# Side-chain replacements in a minibinder against a TipAS domain

The target was a TipAS antibiotic-recognition domain-containing protein from Eubacteriales.

Target sequence: MSDTEKFEAFKHKIVWENEARYGAEVRAKYGDGQADAANAAVLAMTEADYERFEALKDEVQRALEDAVRAGDDPKGPPGERIVRLHKTWLGMTWRDYTAQAHRALAAGYTADERFTAYYDRKLAGCAQFLCDAVQYWAR

Starting binder sequence: MDDDDDDDDLQKLLDDFRSLFGAALDYVEKLREESEDDEDEEIAKELFFIFIIFLKSSANYKLRNLLRKRRK

Predicted structure:
Amino acid sequence: MSDTEKFEAFKHKIVWENEARYGAEVRAKYGDGQADAANAAVLAMTEADYERFEALKDEVQRALEDAVRAGDDPKGPPGERIVRLHKTWLGMTWRDYTAQAHRALAAGYTADERFTAYYDRKLAGCAQFLCDAVQYWAR
Amino acid sequence: MDDDDDDDDLQKLLDDFRSLFGAALDYVEKLREESEDDEDEEIAKELFFIFIIFLKSSANYKLRNLLRKRRK
């Protein structure tokens, strides 16, 4: 089995395990059409797409850590840059972007401690900085 | 030799994914409960799928990298 075939097999594993555990609830609450579209978007990503996705994710995290360490203002230029990076990262798969939805997404990062812990895993304050920056800069 | 330590890494990946998936579900359900009109409801639905796409993509990338390490 080629490396491409192995990658395709691994890509399906997470999608179908999630579908088996949560699929019925998700489809009942949010609809079959959107659930199928989300799975299709994940399955369509190439290995290069996944590498770019992770690189952007890491760049956002690194920029957040740098800004928090420096005591930067989320309404200043570092926050503006972070929000542009974050939007670029989201735009890899987000078809119908709106600033309102972006602000709601980022509000979730401080609304649930599991998301807060994710962004704060290396340095406390990153989730709050990202949320504040998105609230100000997402237009 | 540490025969079974590699399974702990895979289990941790799955546990982290499930935790963040649960967080996305809980947050979006909260937004839907607080929703007062169709616009708020559409935003909540869209957010759920944005969360899920990013969580699944990140988990797939990490799983691929974890399994490549095991071959070495």

All structures and changes in binding described here were predicted by computer, and none was measured in the laboratory.

## The target's N-terminal region

The first step combined A24R and R64H, and came out far behind in the prediction. In binder helix 1, A24 had rested against target F115, while R64 in helix 2 had lain against target F7 and formed a salt bridge with E47. The variant could not be placed reliably on the target. Arginine may have been too large for position 24, but neither replacement was tested alone. The starting design remained the template, the best design so far, on which each step was built.

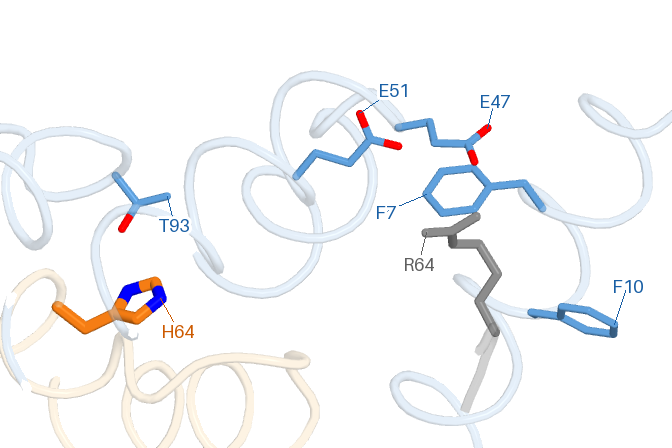
R64H, with the variant laid onto the earlier pose, near target F7, F10 and E47; the old side chain is gray, the new one orange and the target's residues blue. Throughout, dashed lines are the polar contacts of just the one model drawn; only those that persist from model to model count as bonds in the text.

R64W ranked better and was carried forward. Tryptophan kept the contact with target F7, extended it to K6 and F10, and exchanged the salt bridge to E47 for a hydrogen bond. The indole probably suited this site because it could cover an aromatic patch while still offering a donor to the acid beside it.

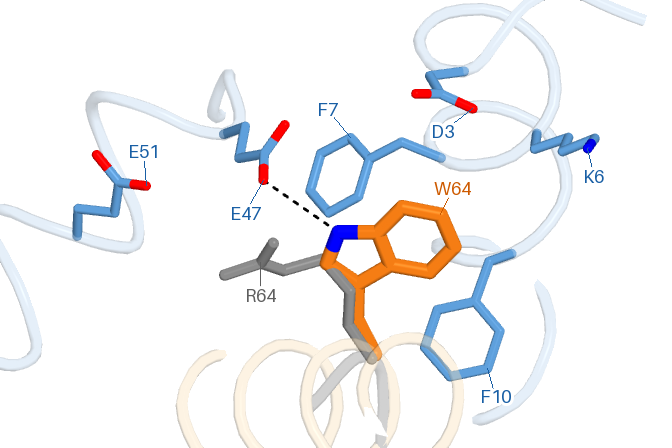
R64W beside target K6, F7, F10 and E47.

For R18I with K62G, the predicted effect was negative. Isoleucine still touched target R21, and both replacements removed a positive charge lying near another, at target R21 and K57 respectively. However, glycine lost the hydrogen bond from binder K62 to target Y118, and binder W64 lost its bond to E47. These losses, or glycine's tendency to loosen a helix, may have outweighed any relief of repulsion.

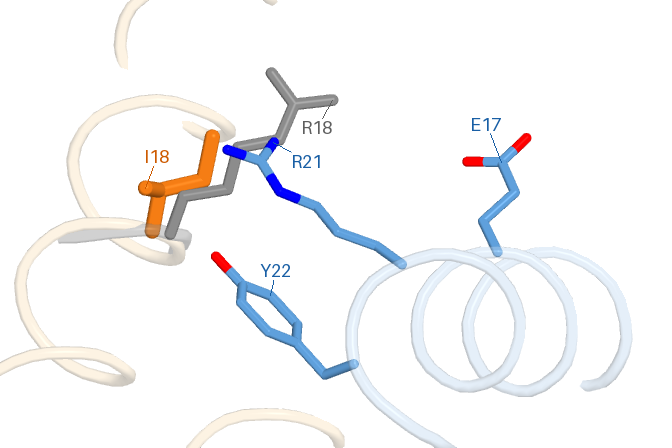
R18I near target E17, R21 and Y22.

## The hydrophobic center and its borders

The fourth step, comprising R32Y, D40L, F54W and Y61F, was computed to be unfavorable. Binder W54 added target F115 and Y118 to its existing neighbors F53 and W89, and positions 40 and 61 kept much the same contacts. Tyrosine at 32 lost both the hydrogen bond to the backbone of target K29 and the packing against Y30, while binder F49 drew away from target V26, Y30 and A35. Weakening along this side of the interface was a plausible cause, although no single replacement could be blamed.

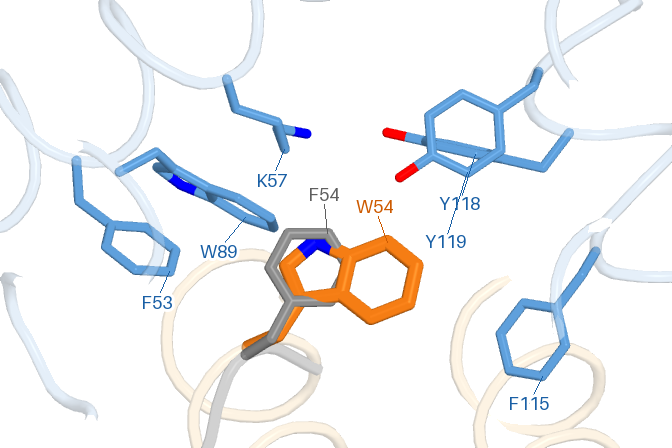
F54W among target F53, W89, F115 and Y118.

E46F ranked worse than the template. The glutamate in binder helix 2 had both touched and hydrogen-bonded to W94, in a target loop, whereas phenylalanine only touched it. A large nonpolar ring may have been ill suited to this position near target D96, quite apart from the lost bond.

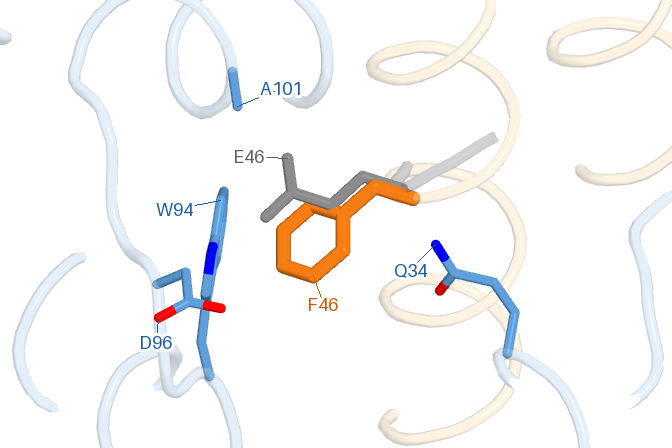
E46F beside target W94, D96 and A101.

Together, S19Y and E34K came out behind in the prediction. Tyrosine lay against target R114, which serine had only grazed, but binder A23 lost contact with target D112. Binder position 34 had no consistent partner as either glutamate or lysine, so the contacts gave little explanation.

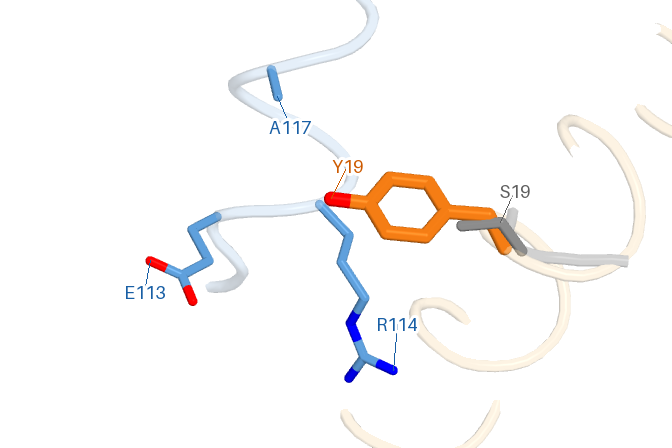
S19Y near target E113, R114 and A117.

The pairing of L47W and N60Q also had a negative predicted effect. Binder L47 had fitted against target A101, A104 and L105, but tryptophan retained only L105. Glutamine at 60 kept target I14 while losing Y50 and all contact with K11, including a backbone hydrogen bond. Binder Y61 gained a bond to target E51, but binder E46 lost its bond to W94. Both larger side chains thus touched less of the target, suggesting a poorer fit.

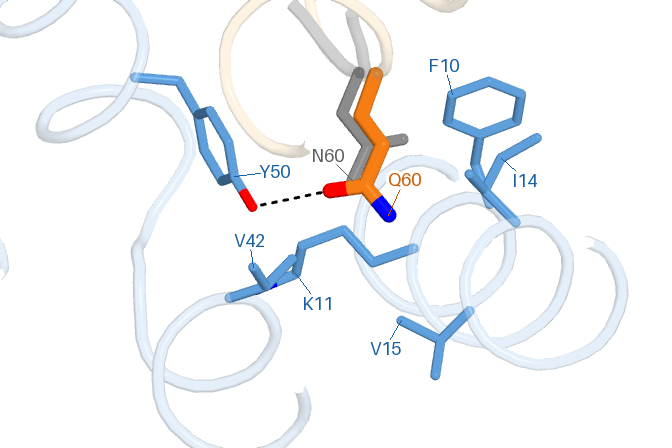
N60Q near target K11, I14 and Y50.

## The surfaces around target Y22, F115 and W94

F21L left the prediction essentially unchanged and was not retained. The ring in binder helix 1 had contacted target N18 and Y22, whereas leucine found no lasting partner. Binder K56 also lost its hydrogen bond to target N18. These contacts apparently contributed little.

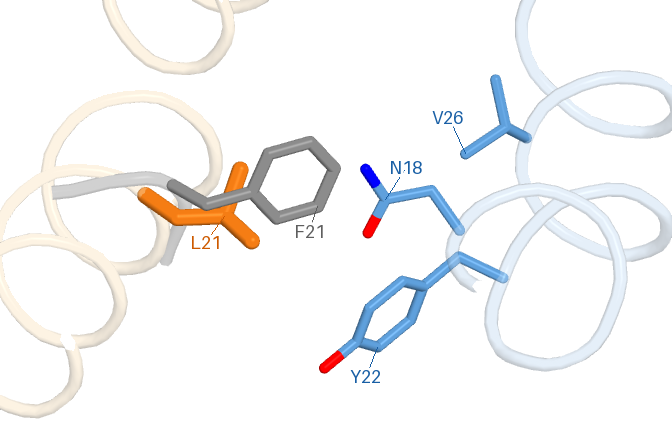
F21L facing target N18, Y22 and V26.

The ninth step introduced F17H, F21M, L25F and N60I, which together came out ahead in the prediction and formed the new template. Histidine at 17 gave up most contact with target I14 and N18, and methionine at 21 kept Y22. Phenylalanine at 25 reached beyond target Y22 to E25 and V26. Isoleucine at 60 lost the backbone hydrogen bond to target K11, but added F7 and F10 to its packing against K11, I14 and Y50. Broader nonpolar coverage at 25 and 60 was a likely source of the gain, although neither was isolated.

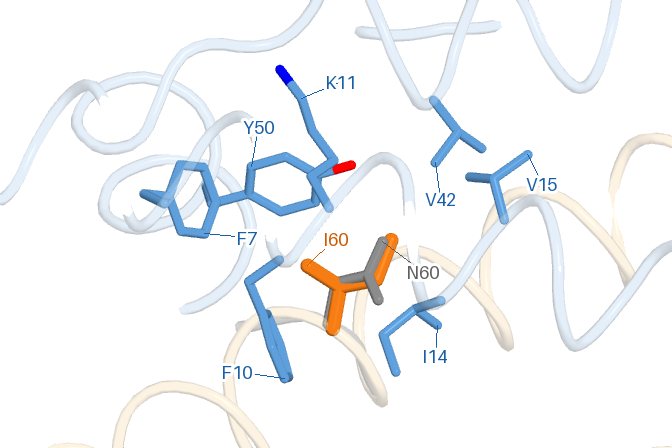
N60I among target F7, F10, K11, I14 and Y50.

A23L was computed to be strongly unfavorable. Leucine touched the same target residues as alanine, namely D112, R114 and F115, but the surrounding contacts shifted. Binder L20 left target F115, and binder Y27 lost its hydrogen bond to the backbone of A104. New contacts from binder Y27 to target F115 and from binder E39 to target Q100 did not compensate. Helix 1 probably lay too close to the target here to accept a larger side chain.

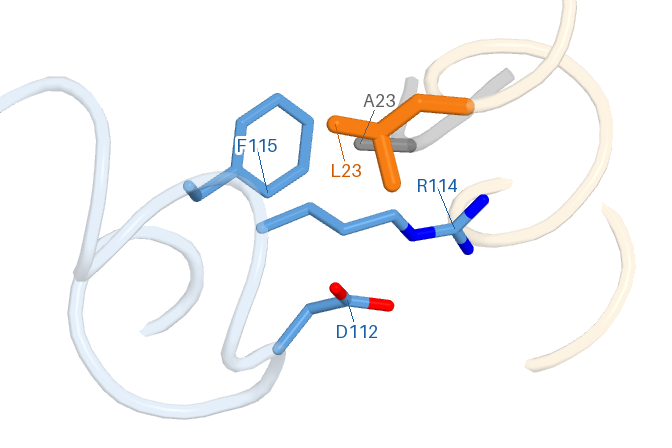
A23L against target D112, R114 and F115.

E46K ranked level with the template and was set aside. Lysine lost both the packing and the hydrogen bond with target W94, and only brushed D96. That bond was therefore apparently dispensable, and the earlier penalty for E46F more likely reflected the ring's bulk or nonpolar character.

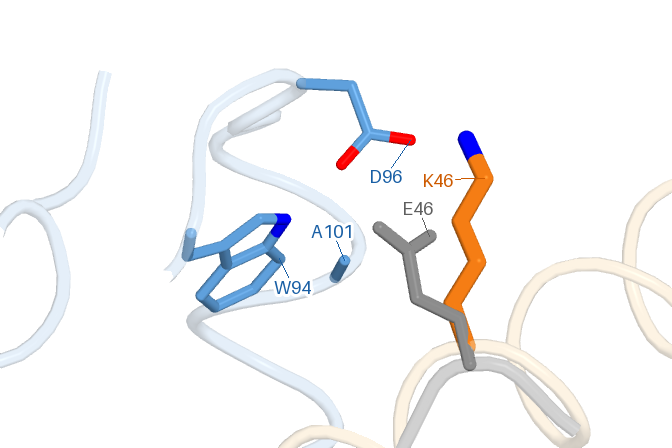
E46K near target W94, D96 and A101.

## Around target Y118, N18 and R114

The predicted effect of D16E with I52L was positive, and both entered the template. Neither original residue had made steady contact. The longer glutamate reached target Y118, and leucine lightly touched N18. Binder F25 and E29 gained packing against target Y30, while binder I60 lost F10. A small adjustment in how the helices sat may have helped, but the two contributions could not be separated.

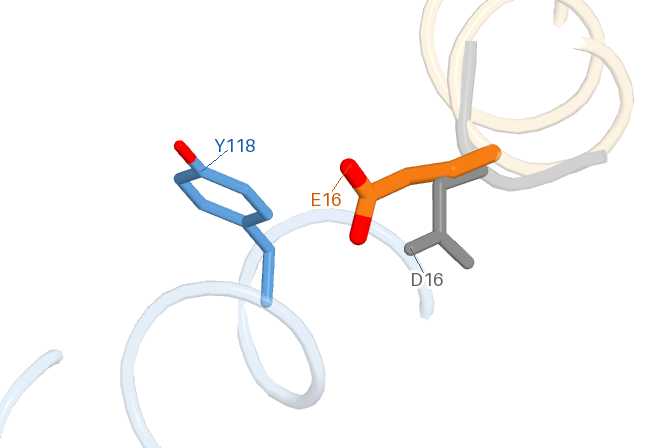
D16E beside target Y118.

K56L ranked better again and was kept. In binder helix 2, lysine had hydrogen-bonded to target N18 and N39 while lying against N18 and V42. Leucine preserved the packing without either bond. Since shielding a charge from water is costly, a nonpolar residue that favors helices may have served this position better than those bonds did.

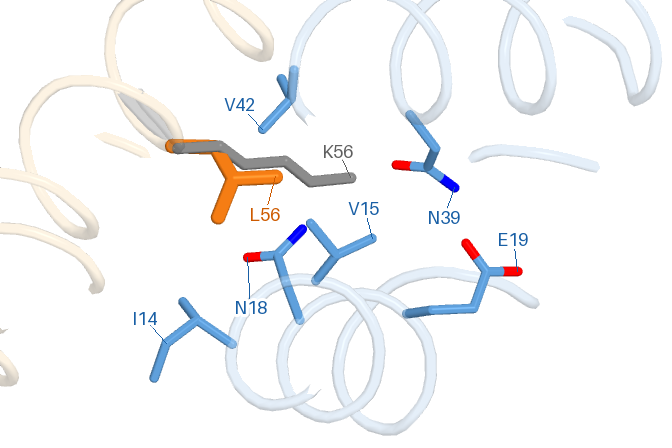
K56L among target I14, N18, N39 and V42.

The combination of A23M, A24W, D26Y and E29I fell far behind in the prediction, and no dependable binding mode emerged. It enlarged both alanines facing target F115, and removed the side chains that had supplied a salt bridge from binder D26 to target R114 and a hydrogen bond from binder E29 to target Y30. Crowding would agree with the result for A23L, although any of the replacements could have contributed.

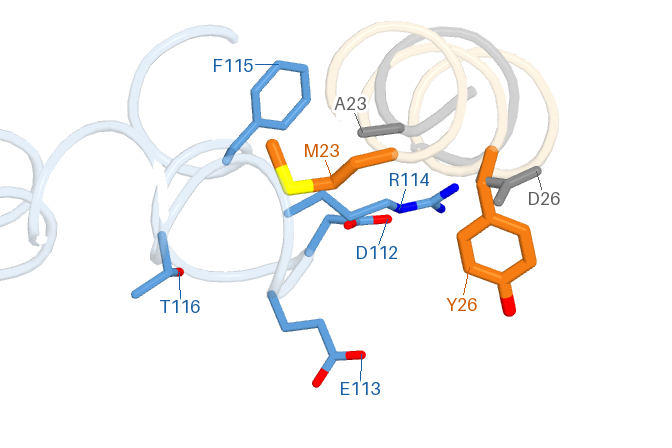
A23M and D26Y, with the variant laid onto the earlier pose, near target D112, R114 and F115.

## Binder position 49 and the edge of helix 1

S19Y with F49Q was computed to be neutral, so the template stood. Tyrosine again lay against target R114. Binder F49 had spanned target V26, Y30, Q34, A35 and A38, whereas glutamine packed only against A38 and hydrogen-bonded to Q34. New contacts from binder K45, L52 and I53 to target Q34, A38 and A41, respectively, may have offset the missing ring.

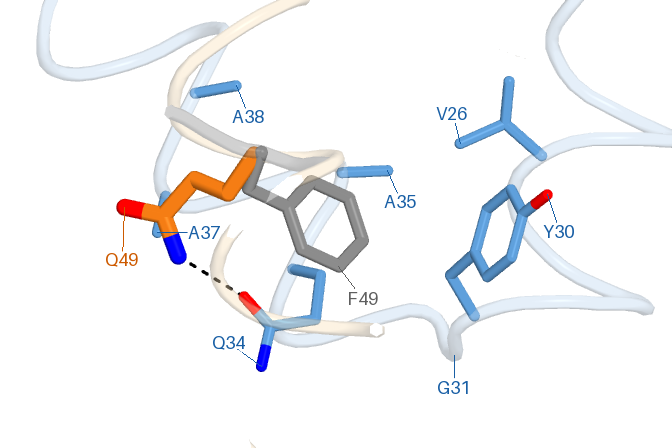
F49Q near target V26, Y30, Q34 and A38.

Pairing F49Q with A23G likewise made no appreciable difference to the ranking, and neither was adopted. Glutamine touched target Q34 and A38, while glycine kept only faint contact with D112, R114 and F115. Binder A24 settled against target F115, and binder K45 and L52 gained the same contacts as in the preceding step. Position 23 thus seemed to tolerate shrinking much more readily than growth.

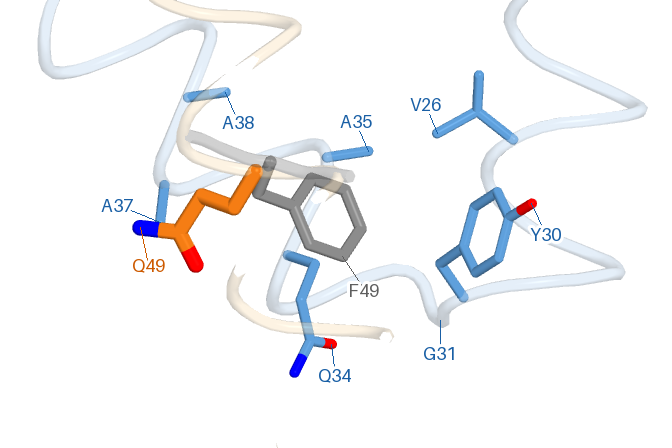
F49Q beside target Q34, A35 and A38.

S19Y alone came out even with the template and was not kept. Its added packing against target R114 brought no predicted benefit. This cast suspicion on E34K in the sixth step, although the template had changed since then.

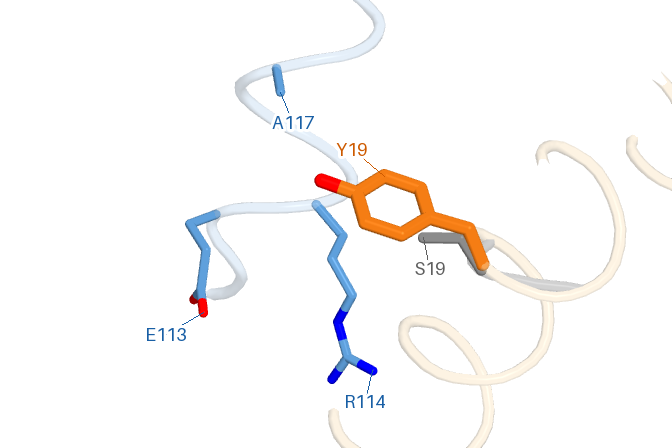
S19Y beside target R114, with E113 and A117 nearby.

V28A with F49Y ranked worse. Alanine still touched target Y30, but tyrosine left V26, Y30, Q34 and A35, lying against A37 and A38 and hydrogen-bonding to R95 and the backbone of T93. Binder E29 lost its hydrogen bond to target Y30, and binder E46 came near the like-charged target D96. The hydroxyl may have drawn the ring into a less suitable arrangement, though a cost from the smaller residue at 28 could not be excluded.

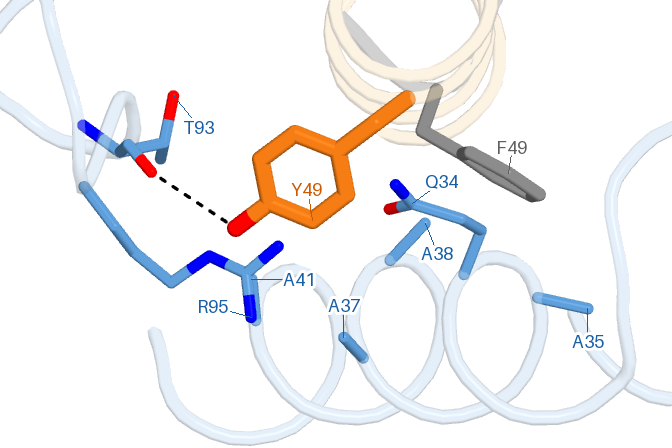
F49Y near target A37, A38, T93 and R95.

R18D had a negligible predicted effect and was not carried forward. Aspartate replaced the like-charge pairing with target R21 by a salt bridge, and added a hydrogen bond to target Y22. The contacts did not explain the absence of a gain, although charge pairs exposed to water often contribute little.

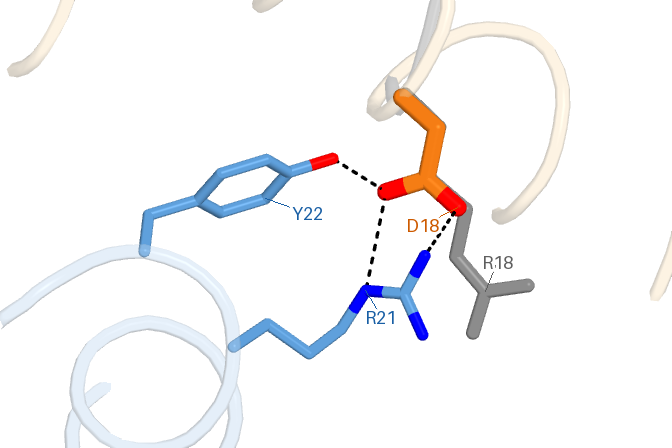
R18D beside target R21 and Y22.

## The resulting interface

The best design carried D16E, F17H, F21M, L25F, I52L, K56L, N60I and R64W. It ranked far better than the starting design, and its interface was predicted with confidence.

Final binder sequence: MDDDDDDDDLQKLLDEHRSLMGAAFDYVEKLREESEDDEDEEIAKELFFIFLIFLLSSAIYKLWNLLRKRRK

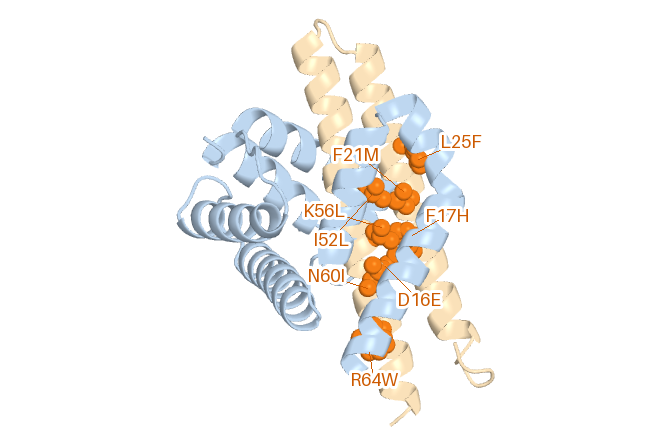
The whole final complex, with the target pale blue, the binder pale orange and the side chains that differ from the start shown as orange spheres.

The predictions favored nonpolar coverage along binder helix 2. The clearest evidence was for tryptophan at 64, against target F7, F10 and E47, and leucine at 56, against target N18 and V42. Isoleucine at 60 and phenylalanine at 25 extended the packing, but were supported only as part of a group. The modelled center rested on binder L47, F48, I50, F51, I53 and F54, which covered a surface including target Y30, W89, W94, L105 and F115, although these positions were tested in combination or not at all.

In helix 1, the predictions favored a small residue at 23, and probably at 24, opposite target F115. The best design also retained the backbone hydrogen bonds made by binder Y27 and R32, and the salt bridge from binder D26 to target R114. Position 46 accepted either charge, and position 49 tolerated glutamine, while an added contact at 19 or a salt bridge at 18 offered no predicted advantage. Above all, the predictions argued against bulk at 23, followed by phenylalanine at 46 and, less certainly, tryptophan at 47, tyrosine at 49 and glycine at 62.